Researcher: The target is a DUF1579 domain-containing protein from Nocardia, possibly just one domain of it, with the sequence: MKTDRTTNPAIADLAVLHGEWMIELSNTKFLPSPESRAQGRVVAEWLDNTALVMRQIGDGDAATWIIGRDQAESEYTVLYSDSRGSSRVYRMTLTDGDWQIWRTTTQSTQRFRGRVSGDGTGIIGEWEDSEDGTTWARDFTLEYRRVEAGR

The starting design is a 94-residue minibinder: GLSKEEKKRLFKIYLQVLAIFKKFLKEANKAGLKDEEELYEKAKERFKEFFEEVKKKGLATQEQVDHFYEIIKHMVKFYLKSPFPPLMGNVTLN

Structure prediction before any mutation:
């Protein structure tokens, strides 16, 4: 039996991400044209009352996001792993539909800045990259559409 | 601009590039190649004969082949560094 709620107040606001999403990647240099899209699917489920787990499900490519928050802190911690052999820790906020994710390495900072629609059925945002923390270049646009929304 | 038929032809070439690149990545990973510059140089070697044949058949101009090499360069960067899986298994033309 699926549930879109948790009783843990430290992660309860993540409910807006819960469920199944079609995702679409665009505006990136590895695609052959401006009208080309790369598509995927993400399922976000509660891990008991401890975290939200988001999984990209697909054609041999796999990624997992484990999202939690210390109730005394304002920011979420995200543990990210994927089939490319990436293992990363991101920081995250999600407040009033404003969704931000970032991490800083010795070489660069990567960030996502997105907006959840008022009815909760869509999210659109952009991943950006900066080598100096002040000048940002768009890496790609990412859109989430809730499965039962609009098609 | 490009005609509708030319866009479709180039997209078919792109799908072939993507398939070749996926096989190349499996080989590169097995060989332990992790350096961005080295990986791109090896990718260029892998594609050399493919693009010579494409040009010989008149399916793409040299300028278009140069663009495909830029795409491949970004595929390498994305594979190594992207904060998100590249979704290369499901690319469509709208």
């Amino acid at each position: 039996m699926k549930t879109d709620r948790t009783t843990n107040p430290a992660i309860a606001d993540l409910a807006v991400l819960h469920g199944e999403w079609m995702i679409e990647l665009s505006n990136t240099k590895f695609l052959p044209s401006p009208e080309s899209r790369a598509q995927g699917r993400v399922v976000a489920e509660w891990l008991d009352n401890t975290a939200l787990v988001m999984r990209q499900i697909g054609d041999g490519d796999a990624a997992t996001w484990i999202i939690g928050r210390d109730q005394a802190e304002s920011e979420y911690t995200v543990l990210y792993s994927d089939s490319r052999g990436s293992s990363r820790v991101y920081r995250m906020t999600l407040t009033d539909g404003d969704w931000q994710i970032w991490r800083t390495t010795t070489q660069s900072t990567q960030r996502f800045r997105g907006r959840v629609s008022g009815d909760g059925t869509g999210i659109i945002g952009e991943w950006e990259d900066s080598e100096d923390g002040t000048t940002w270049a768009r890496d790609f646009t990412l859109e989430y559409r809730r499965v039962e929304a609009g098609r | 601009g490009l005609s509708k038929e030319e866009k479709k032809r180039l997209f078919k070439i792109y799908l072939q590039v993507l398939a070749i690149f996926k096989k190349f990545l499996k080989e590169a990973n097995k060989a332990g190649l992790k350096d961005e510059e080295e990986l791109y140089e090896k990718a260029k070697e892998r594609f050399k004969e493919f693009f010579e044949e494409v040009k010989k058949k008149g399916l793409a101009t040299q300028e278009q082949v140069d663009h495909f090499y830029e795409i491949i360069k970004h595929m390498v960067k994305f594979y190594l560094k992207s904060p998100f899986p590249p979704l290369m298994g499901n690319v469509t033309l709208n």

How does it sit?

Modeller: All the structures and effects here are computational predictions for the interface, not measurements. The binder's first and third helices meet the target loop around Phe30 and Pro32. A binder loop follows, laying Pro83, Phe84 and Leu87 against a largely hydrophobic strand surface that includes the target's Ile23, Trp65, Trp127 and Phe140. The binder's tail then pairs, backbone to backbone, with the target's Glu35, Arg37 and Gln39. Each design is compared with the template, meaning the best so far.

Researcher: What happens with Phe78→Val in the binder's third helix and Leu87→Arg in its loop?

Modeller: The pair is predicted to diminish binding sharply. Phe78 packs against the target's Leu25, Phe30 and Phe140, while valine reaches only Phe30. Arg87 abandons leucine's contacts with target Ile23, Leu25, Ala38 and Gln39 and hydrogen-bonds to the backbone of Gln56, Asp59 and Asp61. Lost hydrophobic packing is the likely cost, though the two mutations cannot be separated.

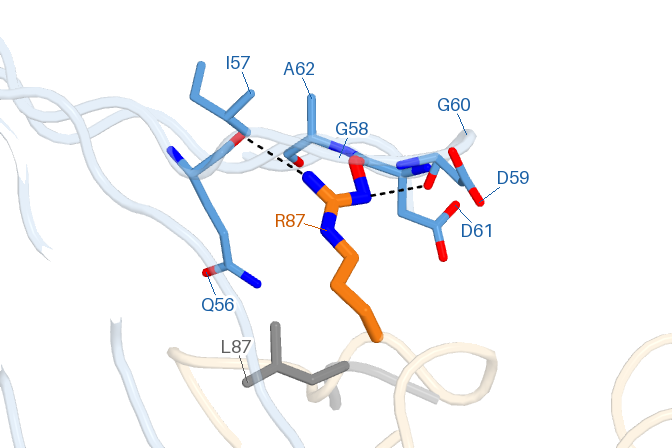
Leu87→Arg near target Gln56, Asp59 and Asp61, with the old side chain gray, the new one orange and target residues blue. Dashes in these pictures mark polar contacts in a single prediction; the description keeps to bonds found in a majority of the models.

Researcher: And Lys57→Glu, in the second helix?

Modeller: Predicted binding stays about the same. Neither side chain makes steady contact with the target, which probably explains why reversing the charge matters so little.

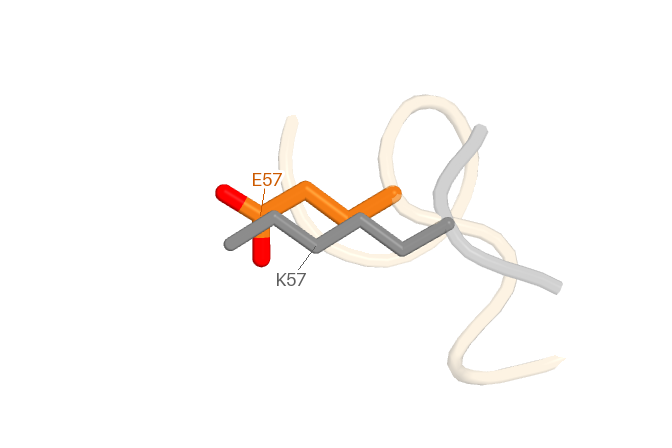
Lys57→Glu, with no target residue close enough to be drawn.

Researcher: What about Phe84→Tyr in the loop, together with Thr92→Ser in the tail strand?

Modeller: This design is expected to be a stronger binder and becomes the template. Tyr84 keeps phenylalanine's packing on target Ile23, Trp65, Phe140 and Leu142, adds Gln56 and Trp127, and hydrogen-bonds to Tyr144. Ser92 retains the backbone pairing with target Arg37 but lacks threonine's bond to Gln39. Neighbouring loop contacts also rearrange, so neither mutation can take the credit alone.

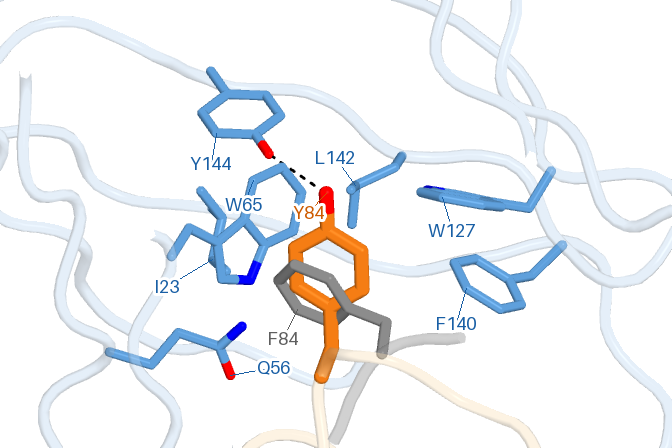
Phe84→Tyr among target Ile23, Gln56, Trp65, Trp127, Phe140, Leu142 and Tyr144.

Researcher: What does Pro85→Tyr do, one step along the loop?

Modeller: It is predicted to boost binding, and the template now carries it too. Proline rests against the target's Asp61, Ala63, Asp82 and Arg84. Tyrosine packs on Asp61 and Arg84 and adds a hydrogen bond to Asp61, while binder Pro86 shifts from target Gln56 onto Ala62 and Ala63. A ring with a hydroxyl seems to suit this charged patch, offering a bond that proline cannot.

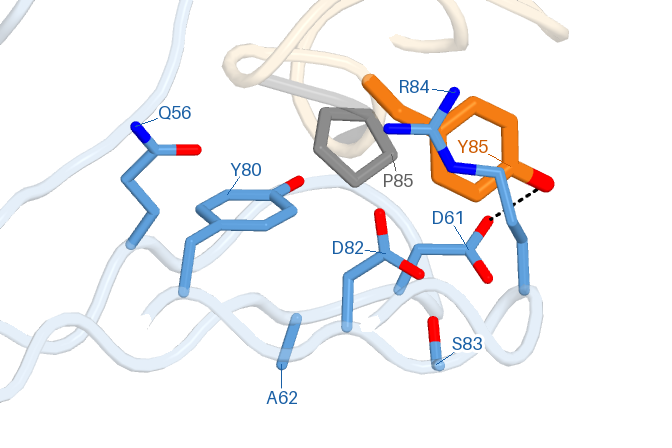
Pro85→Tyr beside target Asp61, Asp82, Ser83 and Arg84.

Researcher: How about Asn94→Gln at the binder's very end?

Modeller: No real change in binding is expected. Both residues bond to target Glu35 through the backbone, so side-chain length appears unimportant.

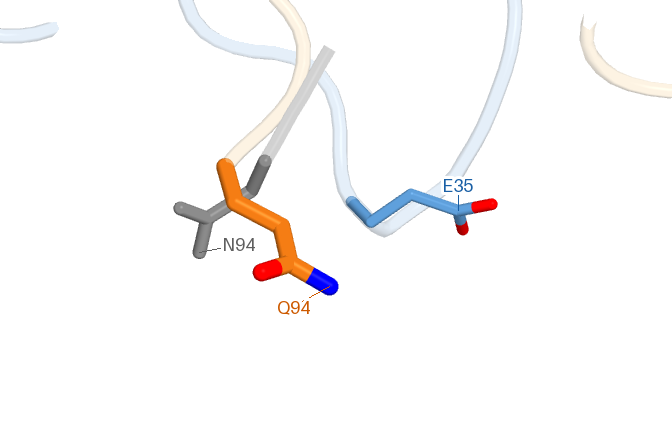
Asn94→Gln next to target Glu35.

Researcher: What if Ser92→Thr restores the original residue there?

Modeller: Binding is predicted to hold level, and serine stays. Both pair with the backbone of target Arg37. In this template serine also bonds to Gln39 and threonine does not, the reverse of the earlier pattern, so that bond looks changeable and of little weight.

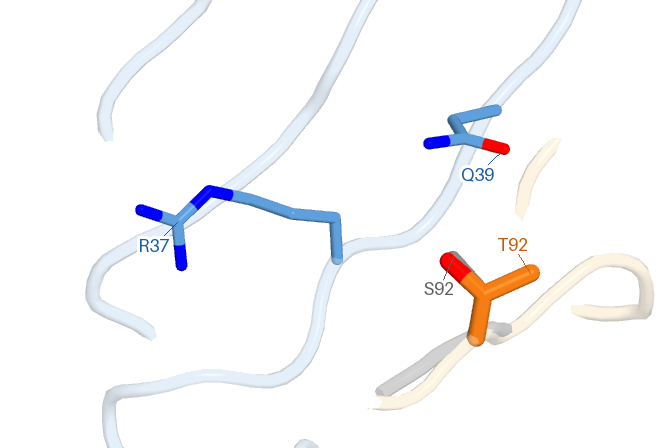
Ser92→Thr alongside target Arg37 and Gln39.

Researcher: What comes of Lys81→Asn and Ser82→Gln, where the third helix runs into the loop?

Modeller: A weaker binder is expected. Asn81 preserves lysine's backbone bonds to target Arg88 and Gln110. Gln82 preserves serine's backbone bond to target Arg84, adds hydrogen bonds to Gln110 and Asp139, and packs on Phe140. These extra contacts do not explain the decline, and either mutation could be responsible.

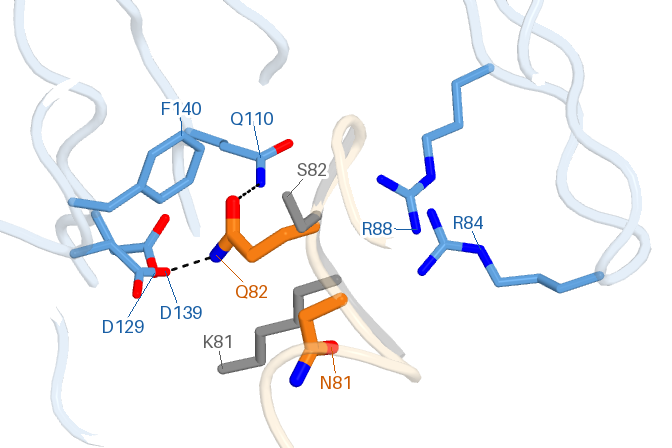
Lys81→Asn and Ser82→Gln near target Arg84, Arg88, Gln110, Asp139 and Phe140.

Researcher: And Leu80→Phe in that helix, with Met88→Ile in the loop?

Modeller: Together they are predicted to diminish binding. Phe80 makes the same backbone bond to target Arg88 as leucine. Met88 lies against target Phe30, which the shorter, branched isoleucine only grazes. Binder Lys7 also loses its salt bridge to target Glu35, and binder Pro83 its bond to target Tyr80. Looser packing may contribute, but neither mutation is isolated.

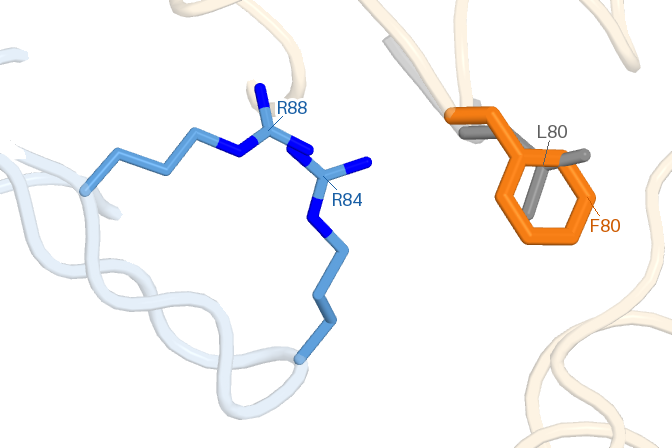
Leu80→Phe near target Arg84 and Arg88.

Researcher: Does His67→Arg, earlier in the third helix, make a difference?

Modeller: It leaves predicted binding essentially unchanged. Histidine and arginine both just brush target Pro32, so the longer, charged side chain apparently finds nothing to engage.

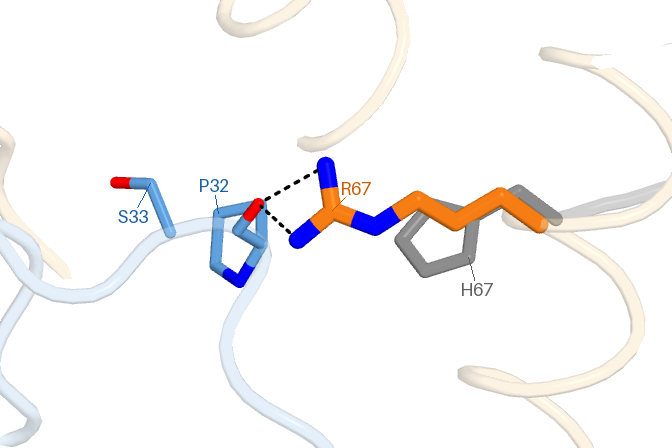
His67→Arg near target Pro32 and Ser33.

Researcher: What about Phe78→Met in the same helix?

Modeller: This design is expected to bind about as well as the template, which keeps phenylalanine. Methionine holds on to the target's Phe30 and Phe140 but gives up Leu25, which binder Tyr84 now touches. A long, flexible hydrophobic side chain can apparently stand in for the ring.

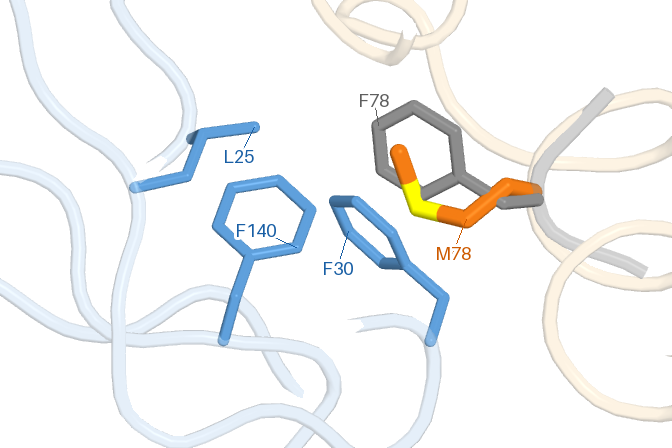
Phe78→Met facing target Leu25, Phe30 and Phe140.

Researcher: How does Asn90→Glu fare, just before the tail strand?

Modeller: The prediction is for diminished binding. Asparagine pairs with the backbone of target Gln39, makes a further hydrogen bond to that backbone, and packs against the residue. Glutamate keeps only the pairing. It bonds to the backbone of target Asp59, but brings its negative charge close to that aspartate's. The lost contacts and the repulsion may both count.

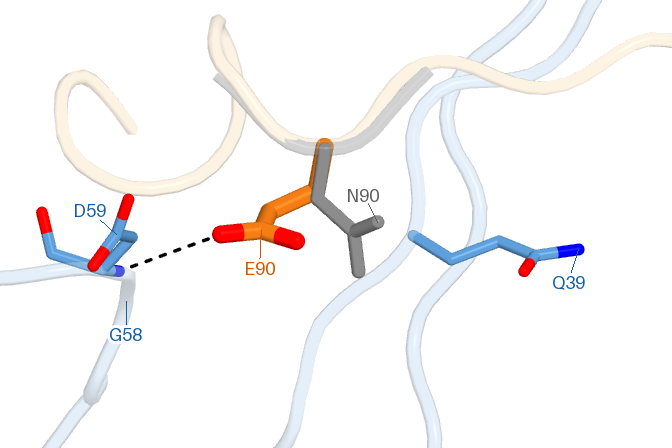
Asn90→Glu near target Gln39, Gly58 and Asp59.

Researcher: And Lys22→Gln, in the first helix?

Modeller: Little or no change in binding is predicted. Lysine forms a salt bridge with target Asp59, whereas glutamine makes only glancing contact with Asp61. The bridge seems dispensable, perhaps because water competes for such charges.

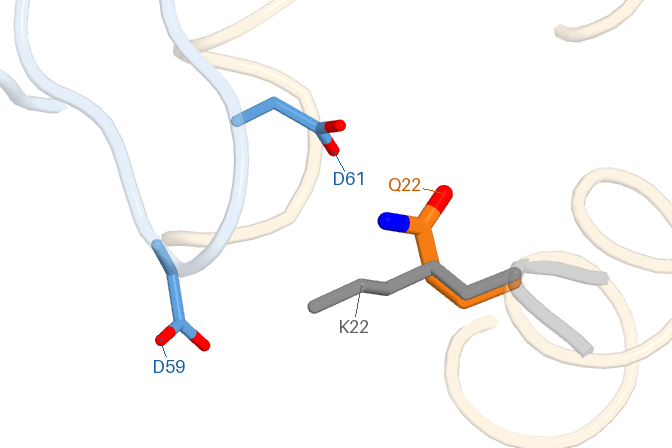
Lys22→Gln near target Asp59 and Asp61.

Researcher: What happens with Tyr79→Glu, in the third helix?

Modeller: The result is expected to be a weaker binder. Tyrosine packs against target Arg84 and bonds to it through the backbone. Glutamate retains that bond but loses the packing, and forms no salt bridge with the arginine despite the opposite charge. A few contacts elsewhere shift too, but this arginine seems better served by an aromatic ring.

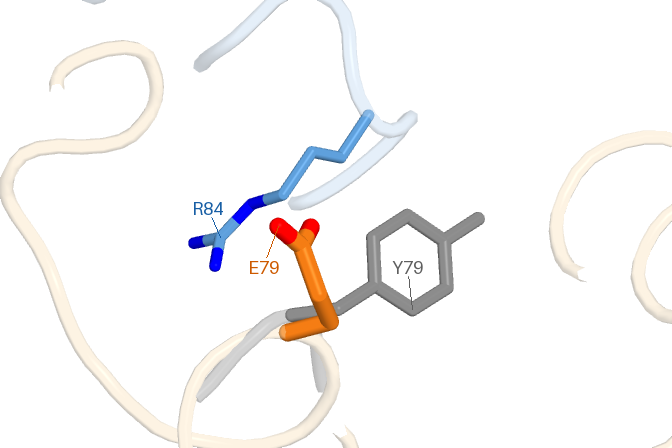
Tyr79→Glu beside target Arg84.

Researcher: What does Tyr84→His do in the loop?

Modeller: Expected binding is much the same, so the template stands. Histidine still packs on the target's Trp65, Trp127, Phe140 and Leu142. It loses Ile23 and Tyr144 but hydrogen-bonds to Gln56 and, through its backbone, to target Tyr80. Those bonds may offset the smaller ring's reduced packing.

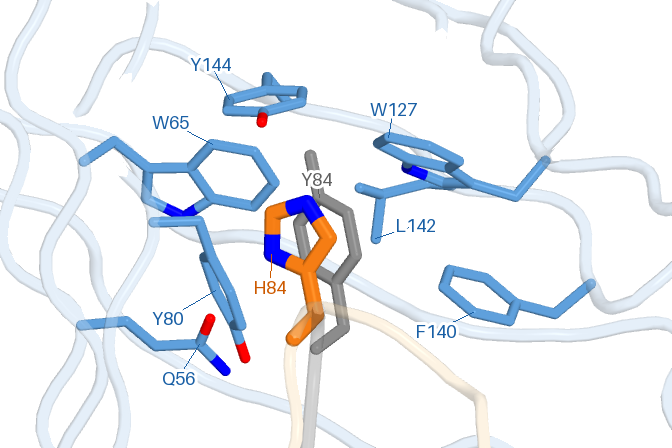
Tyr84→His among target Gln56, Trp65, Tyr80, Trp127, Phe140, Leu142 and Tyr144.

Researcher: And Asn90→Pro, where the loop meets the tail strand?

Modeller: That mutation is predicted to diminish binding. Backbone pairing with target Gln39 survives, but asparagine's additional bond and packing go, as they do with glutamate. Binder Met88 also leaves target Phe30, and binder Lys7 loses target Glu35. Since proline is uncharged, the shared loss of asparagine's hold on Gln39 is a plausible explanation for both results.

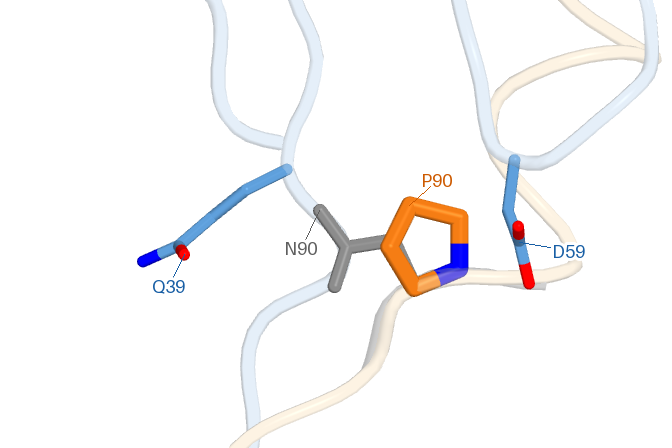
Asn90→Pro near target Gln39 and Asp59.

Researcher: What about Pro83→Leu, near the start of the loop?

Modeller: A far weaker binder is expected. Proline packs against the target's Tyr80, Tyr90 and Trp127, with backbone bonds to Gln56 and Tyr80. The leucine design cannot be placed on the target reliably, so its contacts are unknown. Proline's compact, rigid ring may both fit among these aromatics and set the loop's shape.

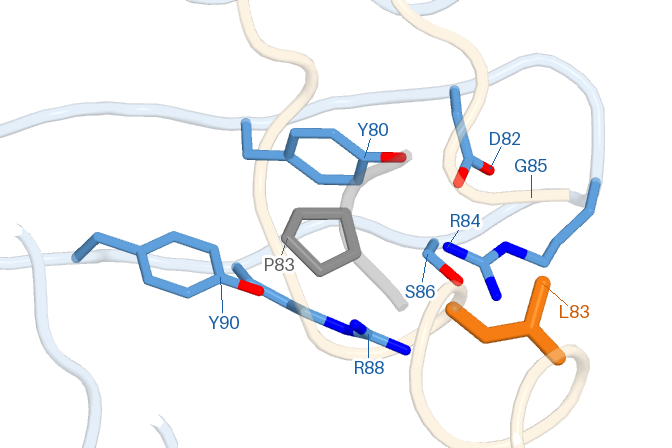
Pro83→Leu laid onto the template's pose, near target Tyr80, Asp82, Arg84, Arg88 and Tyr90.

Researcher: What if Tyr84→Phe returns that loop position to its starting residue?

Modeller: This is predicted to boost binding, and it becomes the template. Phenylalanine gives up tyrosine's contacts with target Tyr144, including the hydrogen bond, but keeps the remaining packing and adds Leu25. Binder Tyr85 gains bonds to target Ser83 and the Arg84 backbone. With Tyr85 present, this hydrophobic pocket seems to prefer a nonpolar ring to tyrosine or histidine. The earlier gain from the paired mutations therefore cannot simply be put down to the hydroxyl.

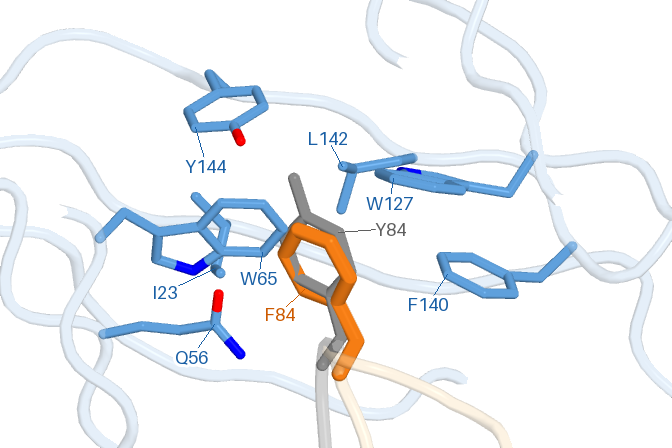
Tyr84→Phe among target Ile23, Gln56, Trp65, Trp127, Phe140, Leu142 and Tyr144.

Researcher: Which design is best overall?

Modeller: That last one, with the sequence: GLSKEEKKRLFKIYLQVLAIFKKFLKEANKAGLKDEEELYEKAKERFKEFFEEVKKKGLATQEQVDHFYEIIKHMVKFYLKSPFYPLMGNVSLN

It differs from the start only by Pro85→Tyr and Thr92→Ser. It is expected to be a much stronger binder, and its interface is predicted with confidence. Tyr85 has the clearer support, since threonine and serine perform alike at 92 when compared directly.

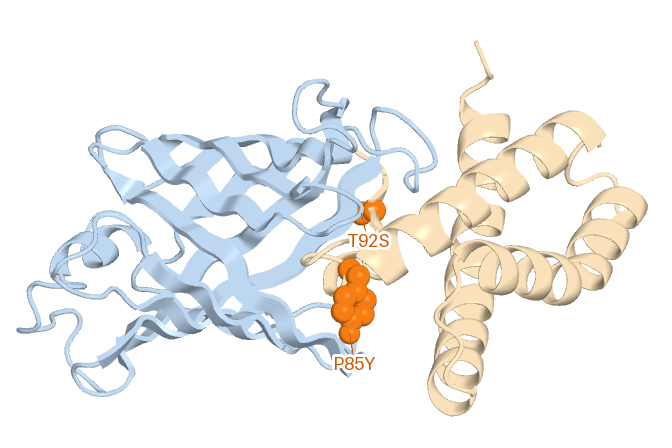
The final complex, with the target pale blue, the binder pale orange and side chains that differ from the start as orange spheres.

Researcher: So what does this target want from a binder?

Modeller: The predictions favor a loop with proline at 83 against the target's aromatics, phenylalanine at 84 in the hydrophobic pocket, and tyrosine at 85 bonding to the polar patch around target Asp61. They also favor a large hydrophobic residue at binder position 78, tyrosine at 79 against target Arg84, and asparagine at 90 leading into a tail that pairs through its backbone. Leu87 and Met88 supply hydrophobic packing that seems worth keeping, though the evidence comes only from paired mutations. Binder positions 22, 57, 67, 92 and 94 tolerate the substitutions tried.

The predictions argue against leucine at 83, glutamate at 79, and glutamate or proline at 90, as well as the pairs Val78 with Arg87, Asn81 with Gln82, and Phe80 with Ile88. Above all, they discourage trading close hydrophobic packing for extra polar contacts.